Engineer: A helical tyrosine, with acidic side chains close by, marks this site on urease subunit gamma from Jannaschia sp. The binder is a nanobody.

The target sequence is: MNLTPREKDKLLISLAAMVARGRLERGCKLNHPEAIALITDYVVEGARDGRAVADLMEAGAHVITADQCMDGIAAMIHDVQVEATFPDGTKLVTVHHPIR

The starting nanobody is: QVQLVESGGGLVQAGDSLRLSCAASGRTFSNFAMGWFRQALGKEREFVAVIDGSGGSTYYTDSVKGRFTISRDNAKNTVYLQMNSLKPEDTAVYYCARGLNSTTDYGDDRRIYDYWGQGTQVTVSS

A model of the two together, with the target as the first chain:
């Protein structure tokens, strides 16, 4: 499989998000990398679907809530920056204060 | 592995009521939002309603607001959709879905849902 580093990173994000969902199923609170993965995967898939950057910036802050995360995680994560591929090119999406 | 099984669909007359049920298997049901979607013949699946894990917050698409009520019984791992004042436009296959416990006014995004039921047909004749 001949993938660029960015393509490999997207696959790893998708897998990490699947793991995070499984941990929620088992009753775990999300840790730092799990929360990041869920938000990042949401943005990456939204970009692939052609959603606007502004829409993803707003909607990405509503994917998970603080009560799903371990204590302190929501306050620790000030923003999530995602370099995402849209139909018309690669753009940076920043989700500010993503866990509320 | 989570399984979702809808029931309660059928053929009714305009103005009638139906109550759909969705039984969920798996653990920690109350950690997840539950949603209802519907798909009319030849159309894309559309959002109907969502309820958060605790049952404290709900959100509805505009066309069903005031007529449909989503509820859940976390002791029975079951979510319900009470559909009142049914219209022919409500005719569709109704799907139950489980997803991330997002802010409910963002629960219309299919991307937050990881498990879906097989659907139950609701047909409203005039």
């Amino acid at each position: 499989m001949n993938l660029t580093p960015r393509e490999k990173d997207k696959l790893l994000i998708s897998l990490a998000a699947m793991v995070a969902r499984g941990r929620l199923e088992r009753g775990c609170k999300l840790n730092h990398p799990e929360a990041i993965a869920l938000i990042t995967d949401y943005v990456v898939e939204g970009a692939r679907d052609g959603r606007a950057v502004a829409d993803l910036m707003e909607a990405g802050a509503h994917v998970i809530t603080a009560d799903q995360c371990m204590d302190g995680i929501a306050a620790m994560i000030h923003d999530v920056q995602v370099e995402a591929t849209f139909p018309d090119g690669t753009k940076l999406v920043t989700v500010h204060h993503p866990i509320r | 592995q989570v399984q979702l099984v809808e029931s309660g669909g059928g053929l009714v007359q305009a103005g009638d009521s139906l109550r759909l049920s969705c039984a969920a298997s798996g653990r920690t049901f109350s950690n997840f939002a539950m949603g209802w979607f519907r798909q009319a013949l030849g159309k894309e699946r559309e959002f109907v309603a969502v309820i958060d894990g605790s049952g404290g917050s709900t959100y509805y698409t505009d066309s069903v607001k005031g007529r449909f009520t989503i509820s859940r019984d976390n002791a029975k791992n079951t979510v319900y959709l009470q559909m009142n004042s049914l219209k022919p436009e409500d005719t569709a296959v109704y799907y139950c879905a489980r997803g991330l416990n997002s802010t409910t006014d963002y629960g219309d995004d299919r991307r937050i849902y990881d498990y879906w039921g097989q659907g139950t047909q609701v047909t409203v004749s005039s």

How do they meet?

Analyst: The binder's CDR1 lies against target Leu24 and Glu25, while its CDR3 reaches across target Arg21, His62 and that tyrosine, Tyr42. Numbering is sequential along each chain, with no antibody scheme. Every structure here is a model, and every binding outcome is computed rather than measured.

Engineer: The first round puts threonine in place of binder Asn31 and glutamate in place of Asp114. What happens?

Analyst: Asn31 only grazes the target, while Asp114 forms a salt bridge with target Arg21. The variant scores below the starting design. It has no reliable pose, so contacts cannot tell us which substitution is responsible.

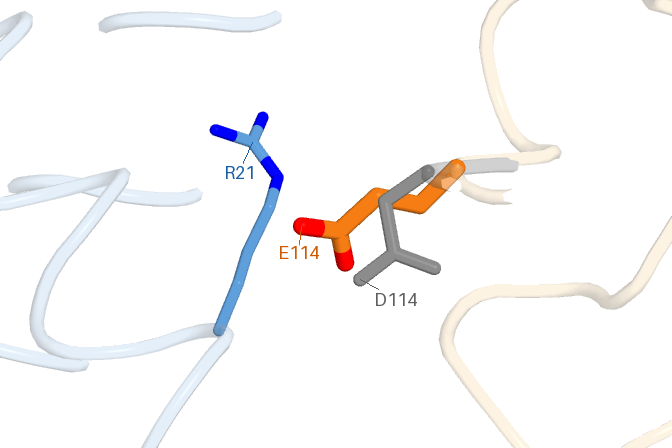
Glutamate in place of Asp114 near target Arg21, with the old side chain gray, the new one orange and the target's residues blue. The close-ups each come from a single predicted structure, whose polar contacts are dashed; some don't hold up in repeat predictions, and the text doesn't count them.

Engineer: What about asparagine in place of Arg27, with phenylalanine in place of Tyr113?

Analyst: Arg27, in CDR1, hydrogen-bonds through its backbone to target Glu25, and Tyr113, in CDR3, has no lasting contact. Together the substitutions are predicted to destabilize the complex greatly. The binder's placement becomes uncertain, leaving the cause open.

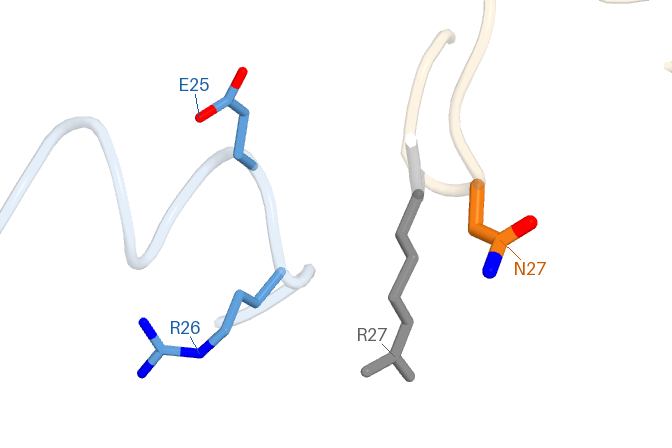
Asparagine in place of Arg27, beside target Glu25 and Arg26.

Engineer: And valine in place of Leu100?

Analyst: This CDR3 leucine rests against target Arg21 and Leu38. Valine scores below it. No dependable pose emerges, but a shorter side chain that branches close to the backbone may fail to reach the same surface.

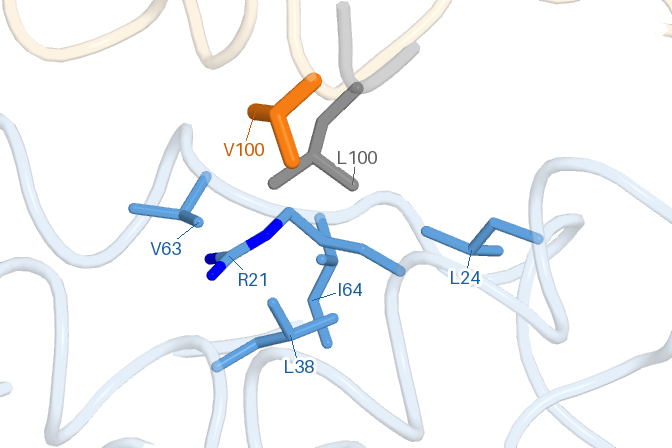
Valine in place of Leu100, with target Arg21, Leu38 and Val63.

Engineer: Next come aspartate in place of Asn101, tryptophan in place of Tyr113 and asparagine in place of Asp114.

Analyst: Asn101 skims target Val63, Thr65 and Gln68, Tyr113 has no regular partner, and Asp114 pairs with target Arg21. This round scores far below the start. With the pose unresolved, the substitutions cannot be judged separately.

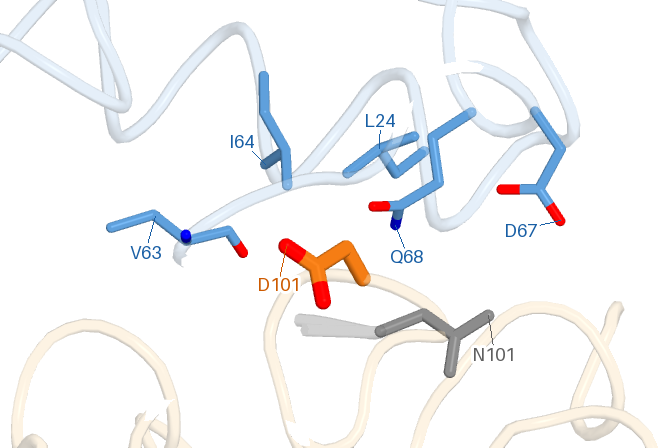
Aspartate in place of Asn101, overlaid on the earlier pose near target Val63, Asp67 and Gln68.

Engineer: How does tyrosine in place of Arg111 fare?

Analyst: Arg111, in CDR3, lies against target Tyr42 and forms salt bridges with Glu45 and Asp49. Tyrosine is predicted to stabilize the complex, and this design becomes the current lead. The ring leans on target Arg51. Binder Leu100 leaves target Leu38 but gains contact with Val63 and a backbone hydrogen bond to Gln68, while binder Asn101 bonds to the backbone of target His62. The loop seems to resettle in a way that outweighs the lost salt bridges.

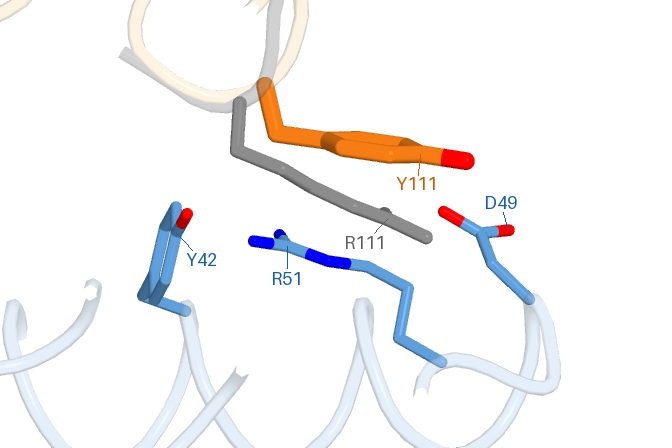
Tyrosine in place of Arg111 near target Tyr42, Asp49 and Arg51, with the old binder overlaid on the new pose.

Engineer: On that lead, what of leucine in place of Phe32 and glutamate in place of Leu100?

Analyst: Phe32 touches target Leu24, and Leu100 now sits against target Tyr42 and Val63. The pair scores far below the current lead, without a trustworthy pose. A charge in that largely nonpolar spot could be costly, though losing the aromatic ring may matter too.

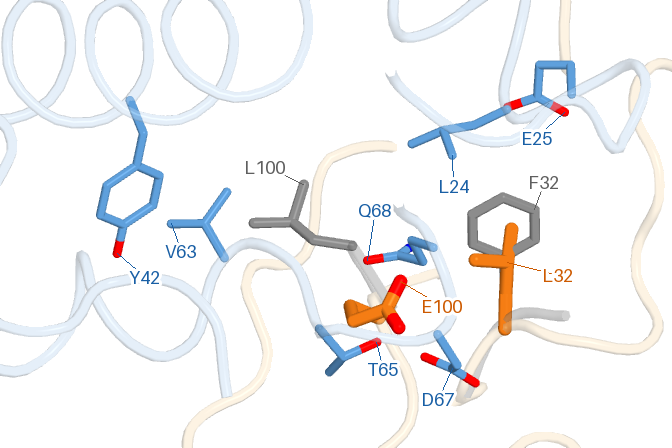
Glutamate in place of Leu100 and leucine in place of Phe32, overlaid on the earlier pose near target Leu24, Tyr42 and Val63.

Engineer: Suppose we have glutamine in place of Arg27, lysine in place of Leu100 and aspartate in place of Tyr111.

Analyst: On the target, Arg27 contacts Arg26, Leu100 contacts Tyr42 and Val63, and Tyr111 contacts Arg51. A large destabilization is predicted, and the binder finds no clear position. Charge at position 100 is again a suspect, but is not isolated.

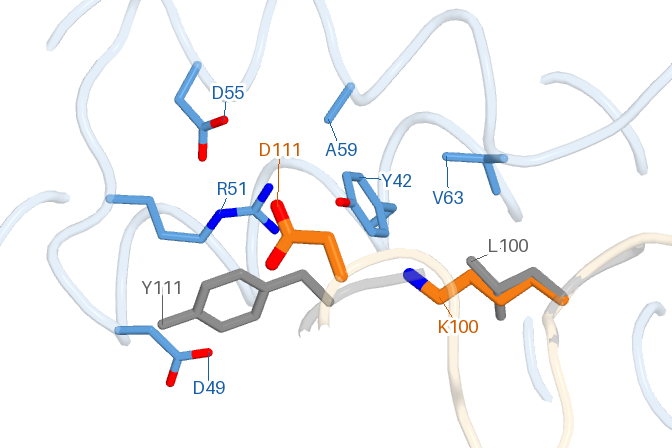
Lysine in place of Leu100 and aspartate in place of Tyr111, overlaid on the earlier pose near target Tyr42, Arg51 and Val63.

Engineer: What does serine in place of Gly53 do?

Analyst: Gly53, in CDR2, makes no consistent contact. The variant scores about level with the current lead, which stays. Serine also remains off the target, probably explaining the tie despite some shifting contacts elsewhere.

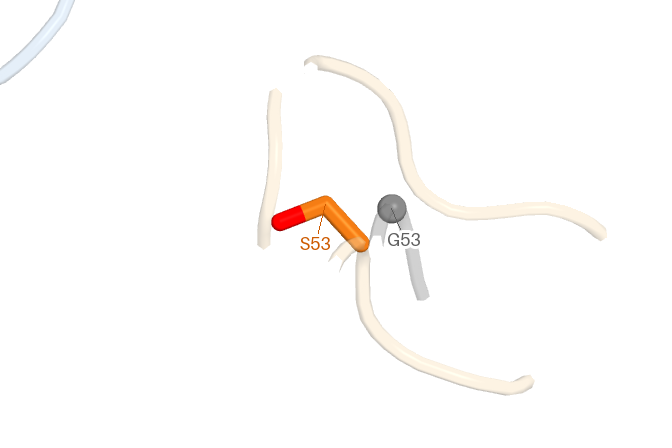
Serine in place of Gly53, with no target residue near enough to draw.

Engineer: Take alanine in place of Thr28, proline in place of Arg98 and alanine in place of Thr103.

Analyst: Thr28 hydrogen-bonds to the backbone of target Glu25, Arg98 pairs with that glutamate's charge, and Thr103 brushes target Thr65. The result scores far below the current lead and cannot be placed reliably. Losing the hold on Glu25 is a plausible cause, as is proline distorting the base of CDR3.

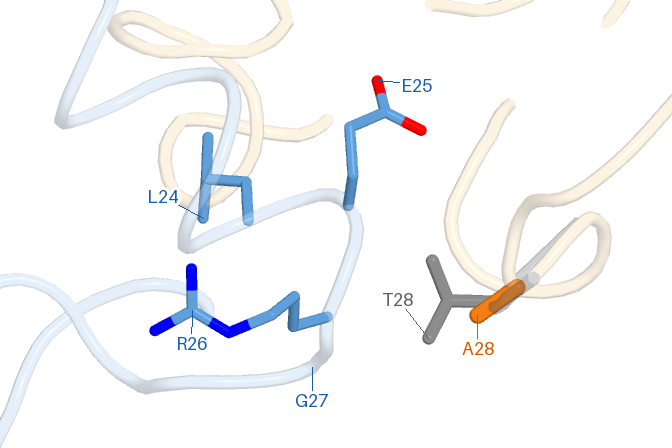
Alanine in place of Thr28, overlaid on the earlier pose beside target Leu24 through Gly27.

Engineer: How about arginine in place of Asn31, methionine in place of Ile112 and alanine in place of Asp114?

Analyst: Asn31 hardly reaches target Gly27, Ile112 rests on target Tyr42, and Asp114 by now only grazes target Arg21. This combination scores above the current lead, and all three carry forward. Arg31 hydrogen-bonds to the Gly27 backbone, Met112 spans target Tyr42, His62 and Val63, and Ala114 stays marginal. Binder Asp105 and Tyr111 gain hydrogen bonds to target His62 and Asp49, respectively. Flexible methionine may fill the surface better, but the credit belongs to the set.

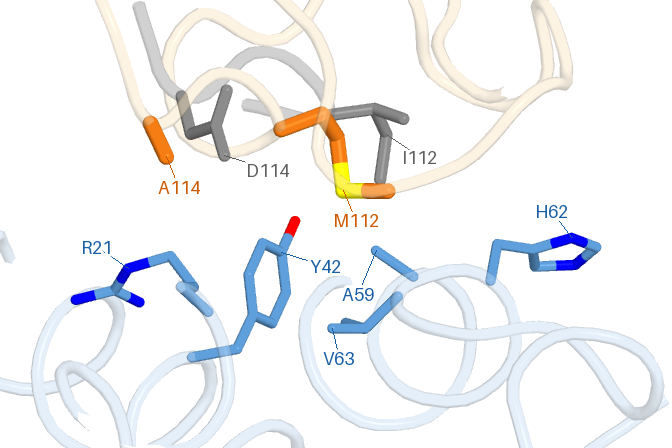
Methionine in place of Ile112 and alanine in place of Asp114, with target Arg21, Tyr42, His62 and Val63.

Engineer: Now serine in place of Gly53 returns, alongside histidine in place of Tyr111.

Analyst: Gly53 still has no partner, while Tyr111 lies against target Tyr42, Asp49 and Arg51 and bonds to Asp49. The pair is predicted to stabilize the complex, so both enter the current lead. His111 keeps the Asp49 bond and nestles against target Tyr42 and Glu45, and binder Leu100 and Ala114 settle onto target Arg21. Since serine stays out of contact and is neutral alone on an earlier lead, the smaller ring is the likelier cause.

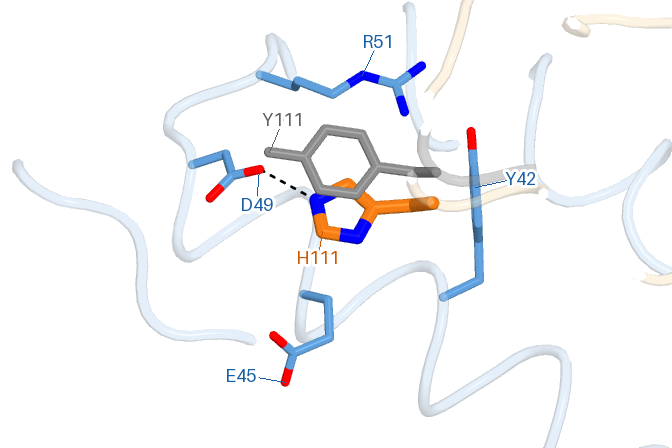
Histidine in place of Tyr111, among target Tyr42, Glu45, Asp49 and Arg51.

Engineer: What follows from tryptophan in place of Asp109?

Analyst: Asp109, in CDR3, hydrogen-bonds to target Tyr42 and forms a salt bridge with Arg51. Tryptophan scores below the current lead. It finds no stable contact, suggesting that bulk cannot replace a small, well-placed carboxylate.

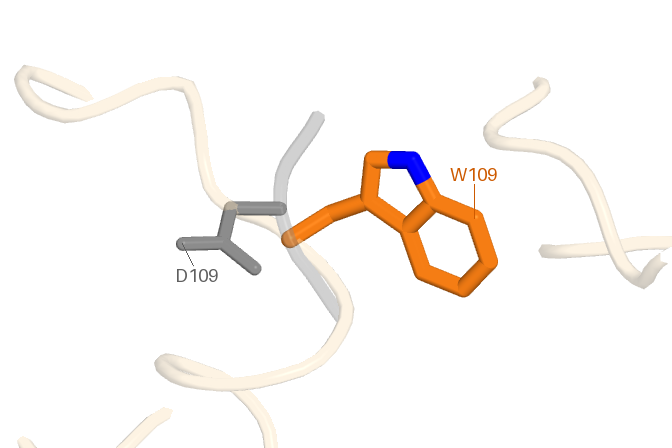
Tryptophan in place of Asp109, with the old binder overlaid on the new pose and no target residue near enough to draw.

Engineer: Consider glutamate in place of Asp105, tyrosine in place of Asp108 and tyrosine in place of His111.

Analyst: Asp105 touches and hydrogen-bonds to target His62, Asp108 has no steady partner, and His111 bonds to target Asp49. The prediction is a destabilized complex. Glu105 and Tyr111 preserve those bonds and Tyr108 stays clear, but close packing fades between position 105 and His62, and between binder Ala114 and target Arg21. The fit may simply be looser.

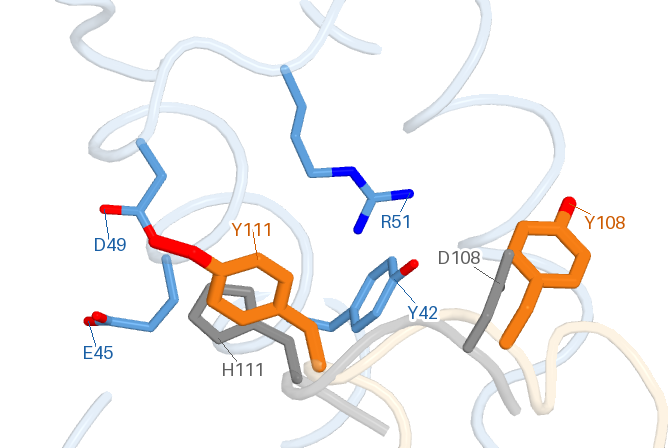
Tyrosine in place of both His111 and Asp108, with target Tyr42, Glu45, Asp49 and Arg51.

Engineer: And valine in place of Asn101, leucine in place of His111 and threonine in place of Tyr115?

Analyst: Asn101 hydrogen-bonds to the target backbone at His62 and Val63, His111 bonds to target Asp49, and Tyr115 skims target Arg21, Gly22 and Glu25. This round scores far below the current lead. Val101 makes only glancing contact, and Leu111 keeps its packing without the bond. Thr115 gains a hydrogen bond to Glu25, apparently too little to offset the polar contacts lost.

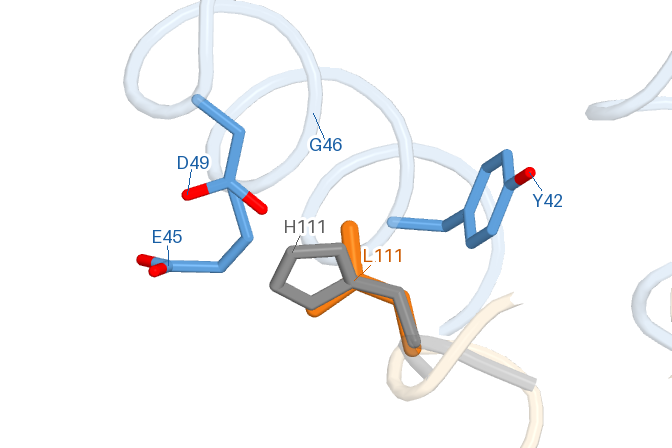
Leucine in place of His111, near target Tyr42, Glu45 and Asp49.

Engineer: What happens with alanine in place of Tyr106?

Analyst: That CDR3 ring covers target Glu58, Ala59 and His62. Alanine is predicted to destabilize the complex. It reaches only His62, so reduced coverage of the helix is the likely cost.

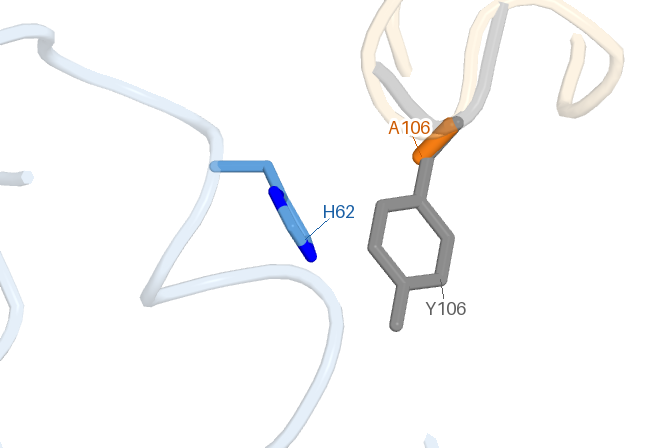
Alanine in place of Tyr106 beside target His62, with the old binder overlaid on the new pose.

Engineer: And lysine in place of Tyr106?

Analyst: Against the same ring on the same helix, lysine scores about even, and the current lead keeps tyrosine. Lys106 lies along target Glu58 and His62 and forms a salt bridge with Glu58. Its length and charge may make up for the ring in a way alanine cannot.

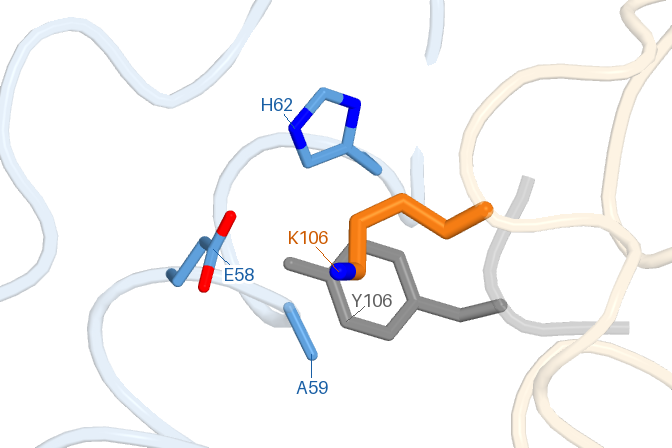
Lysine in place of Tyr106, with target Glu58, Ala59 and His62.

Engineer: What about phenylalanine in place of Arg31, leucine in place of Phe32 and lysine in place of Tyr115?

Analyst: Arg31 bonds to the backbone of target Gly27, Phe32 rests on target Leu24, and Tyr115 sits at the fringe. These substitutions are predicted to destabilize the complex severely. Phe31 holds no contact, while Leu32 and Lys115 merely brush target Gln68 and Glu25, respectively. CDR1 probably loses much of its grip.

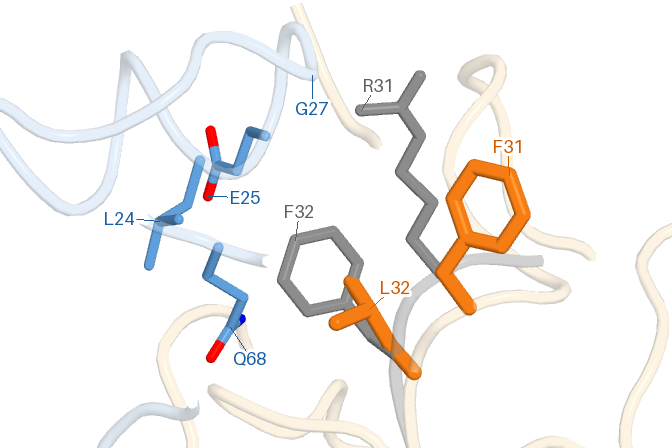
Leucine in place of Phe32 and phenylalanine in place of Arg31, near target Leu24, Gly27 and Gln68.

Engineer: Then arginine in place of Thr28, with valine in place of Asn101?

Analyst: Both original residues hydrogen-bond to the target backbone, Thr28 at Glu25 and Asn101 at His62 and Val63. The variant scores far below the current lead and has no convincing pose. Valine's side chain cannot hydrogen-bond and arginine may be too long, so either could contribute.

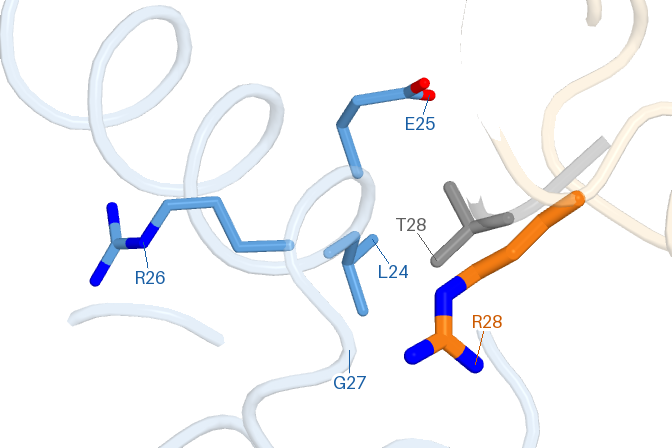
Arginine in place of Thr28, beside target Leu24 through Gly27.

Engineer: How does glutamate in place of Asp105 do alone?

Analyst: Asp105 sits against target His62 and hydrogen-bonds to it. Glutamate scores below the current lead. It keeps both interactions, so the contacts do not explain the drop.

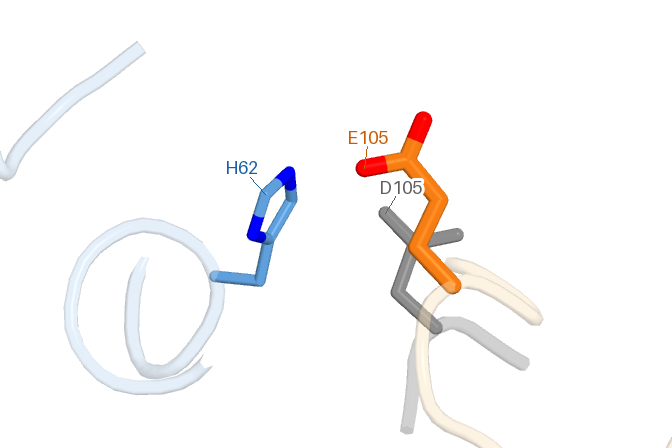
Glutamate in place of Asp105, beside target His62.

Engineer: Which design comes out best overall?

Analyst: The one carrying Arg31, Ser53, His111, Met112 and Ala114. It scores far above the start, with moderate confidence in its predicted interface.

Its sequence is: QVQLVESGGGLVQAGDSLRLSCAASGRTFSRFAMGWFRQALGKEREFVAVIDSSGGSTYYTDSVKGRFTISRDNAKNTVYLQMNSLKPEDTAVYYCARGLNSTTDYGDDRHMYAYWGQGTQVTVSS

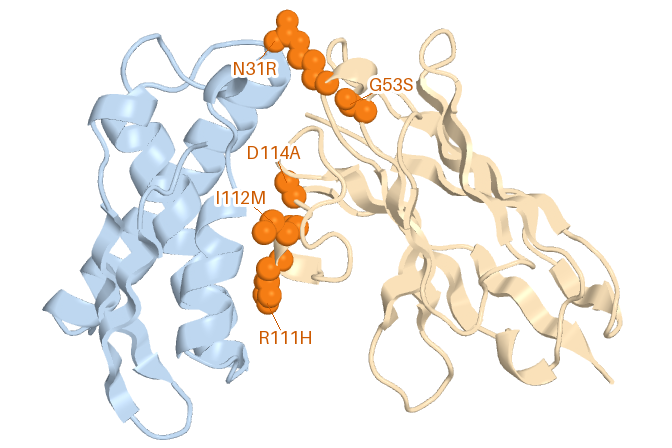
The whole final complex, with the target pale blue, the binder pale orange and side chains that differ from the start as orange spheres.

Engineer: So what does this target want from a binder?

Analyst: The predictions favor a CDR3 that combines nonpolar packing with compact polar side chains. Binder Leu100 covers target Arg21, and Met112 covers target Tyr42, His62 and Val63. Around them, Asn101 bonds to the target backbone, Asp105 to target His62, Asp109 to target Tyr42 and Arg51, and His111 to target Asp49. Position 106 suits a side chain that reaches target Glu58, whether tyrosine or lysine. In CDR1, Thr28, Arg31 and Phe32 hold the target from Leu24 to Gly27, though the evidence for them, as for Asn101 and Met112, comes only from combined substitutions.

The predictions disfavor shrinking Leu100 or Tyr106, lengthening Asp105, and putting a bulky ring at position 109. Less directly, they also argue against a charge at position 100 and against removing the side chains that hydrogen-bond to the target's backbone.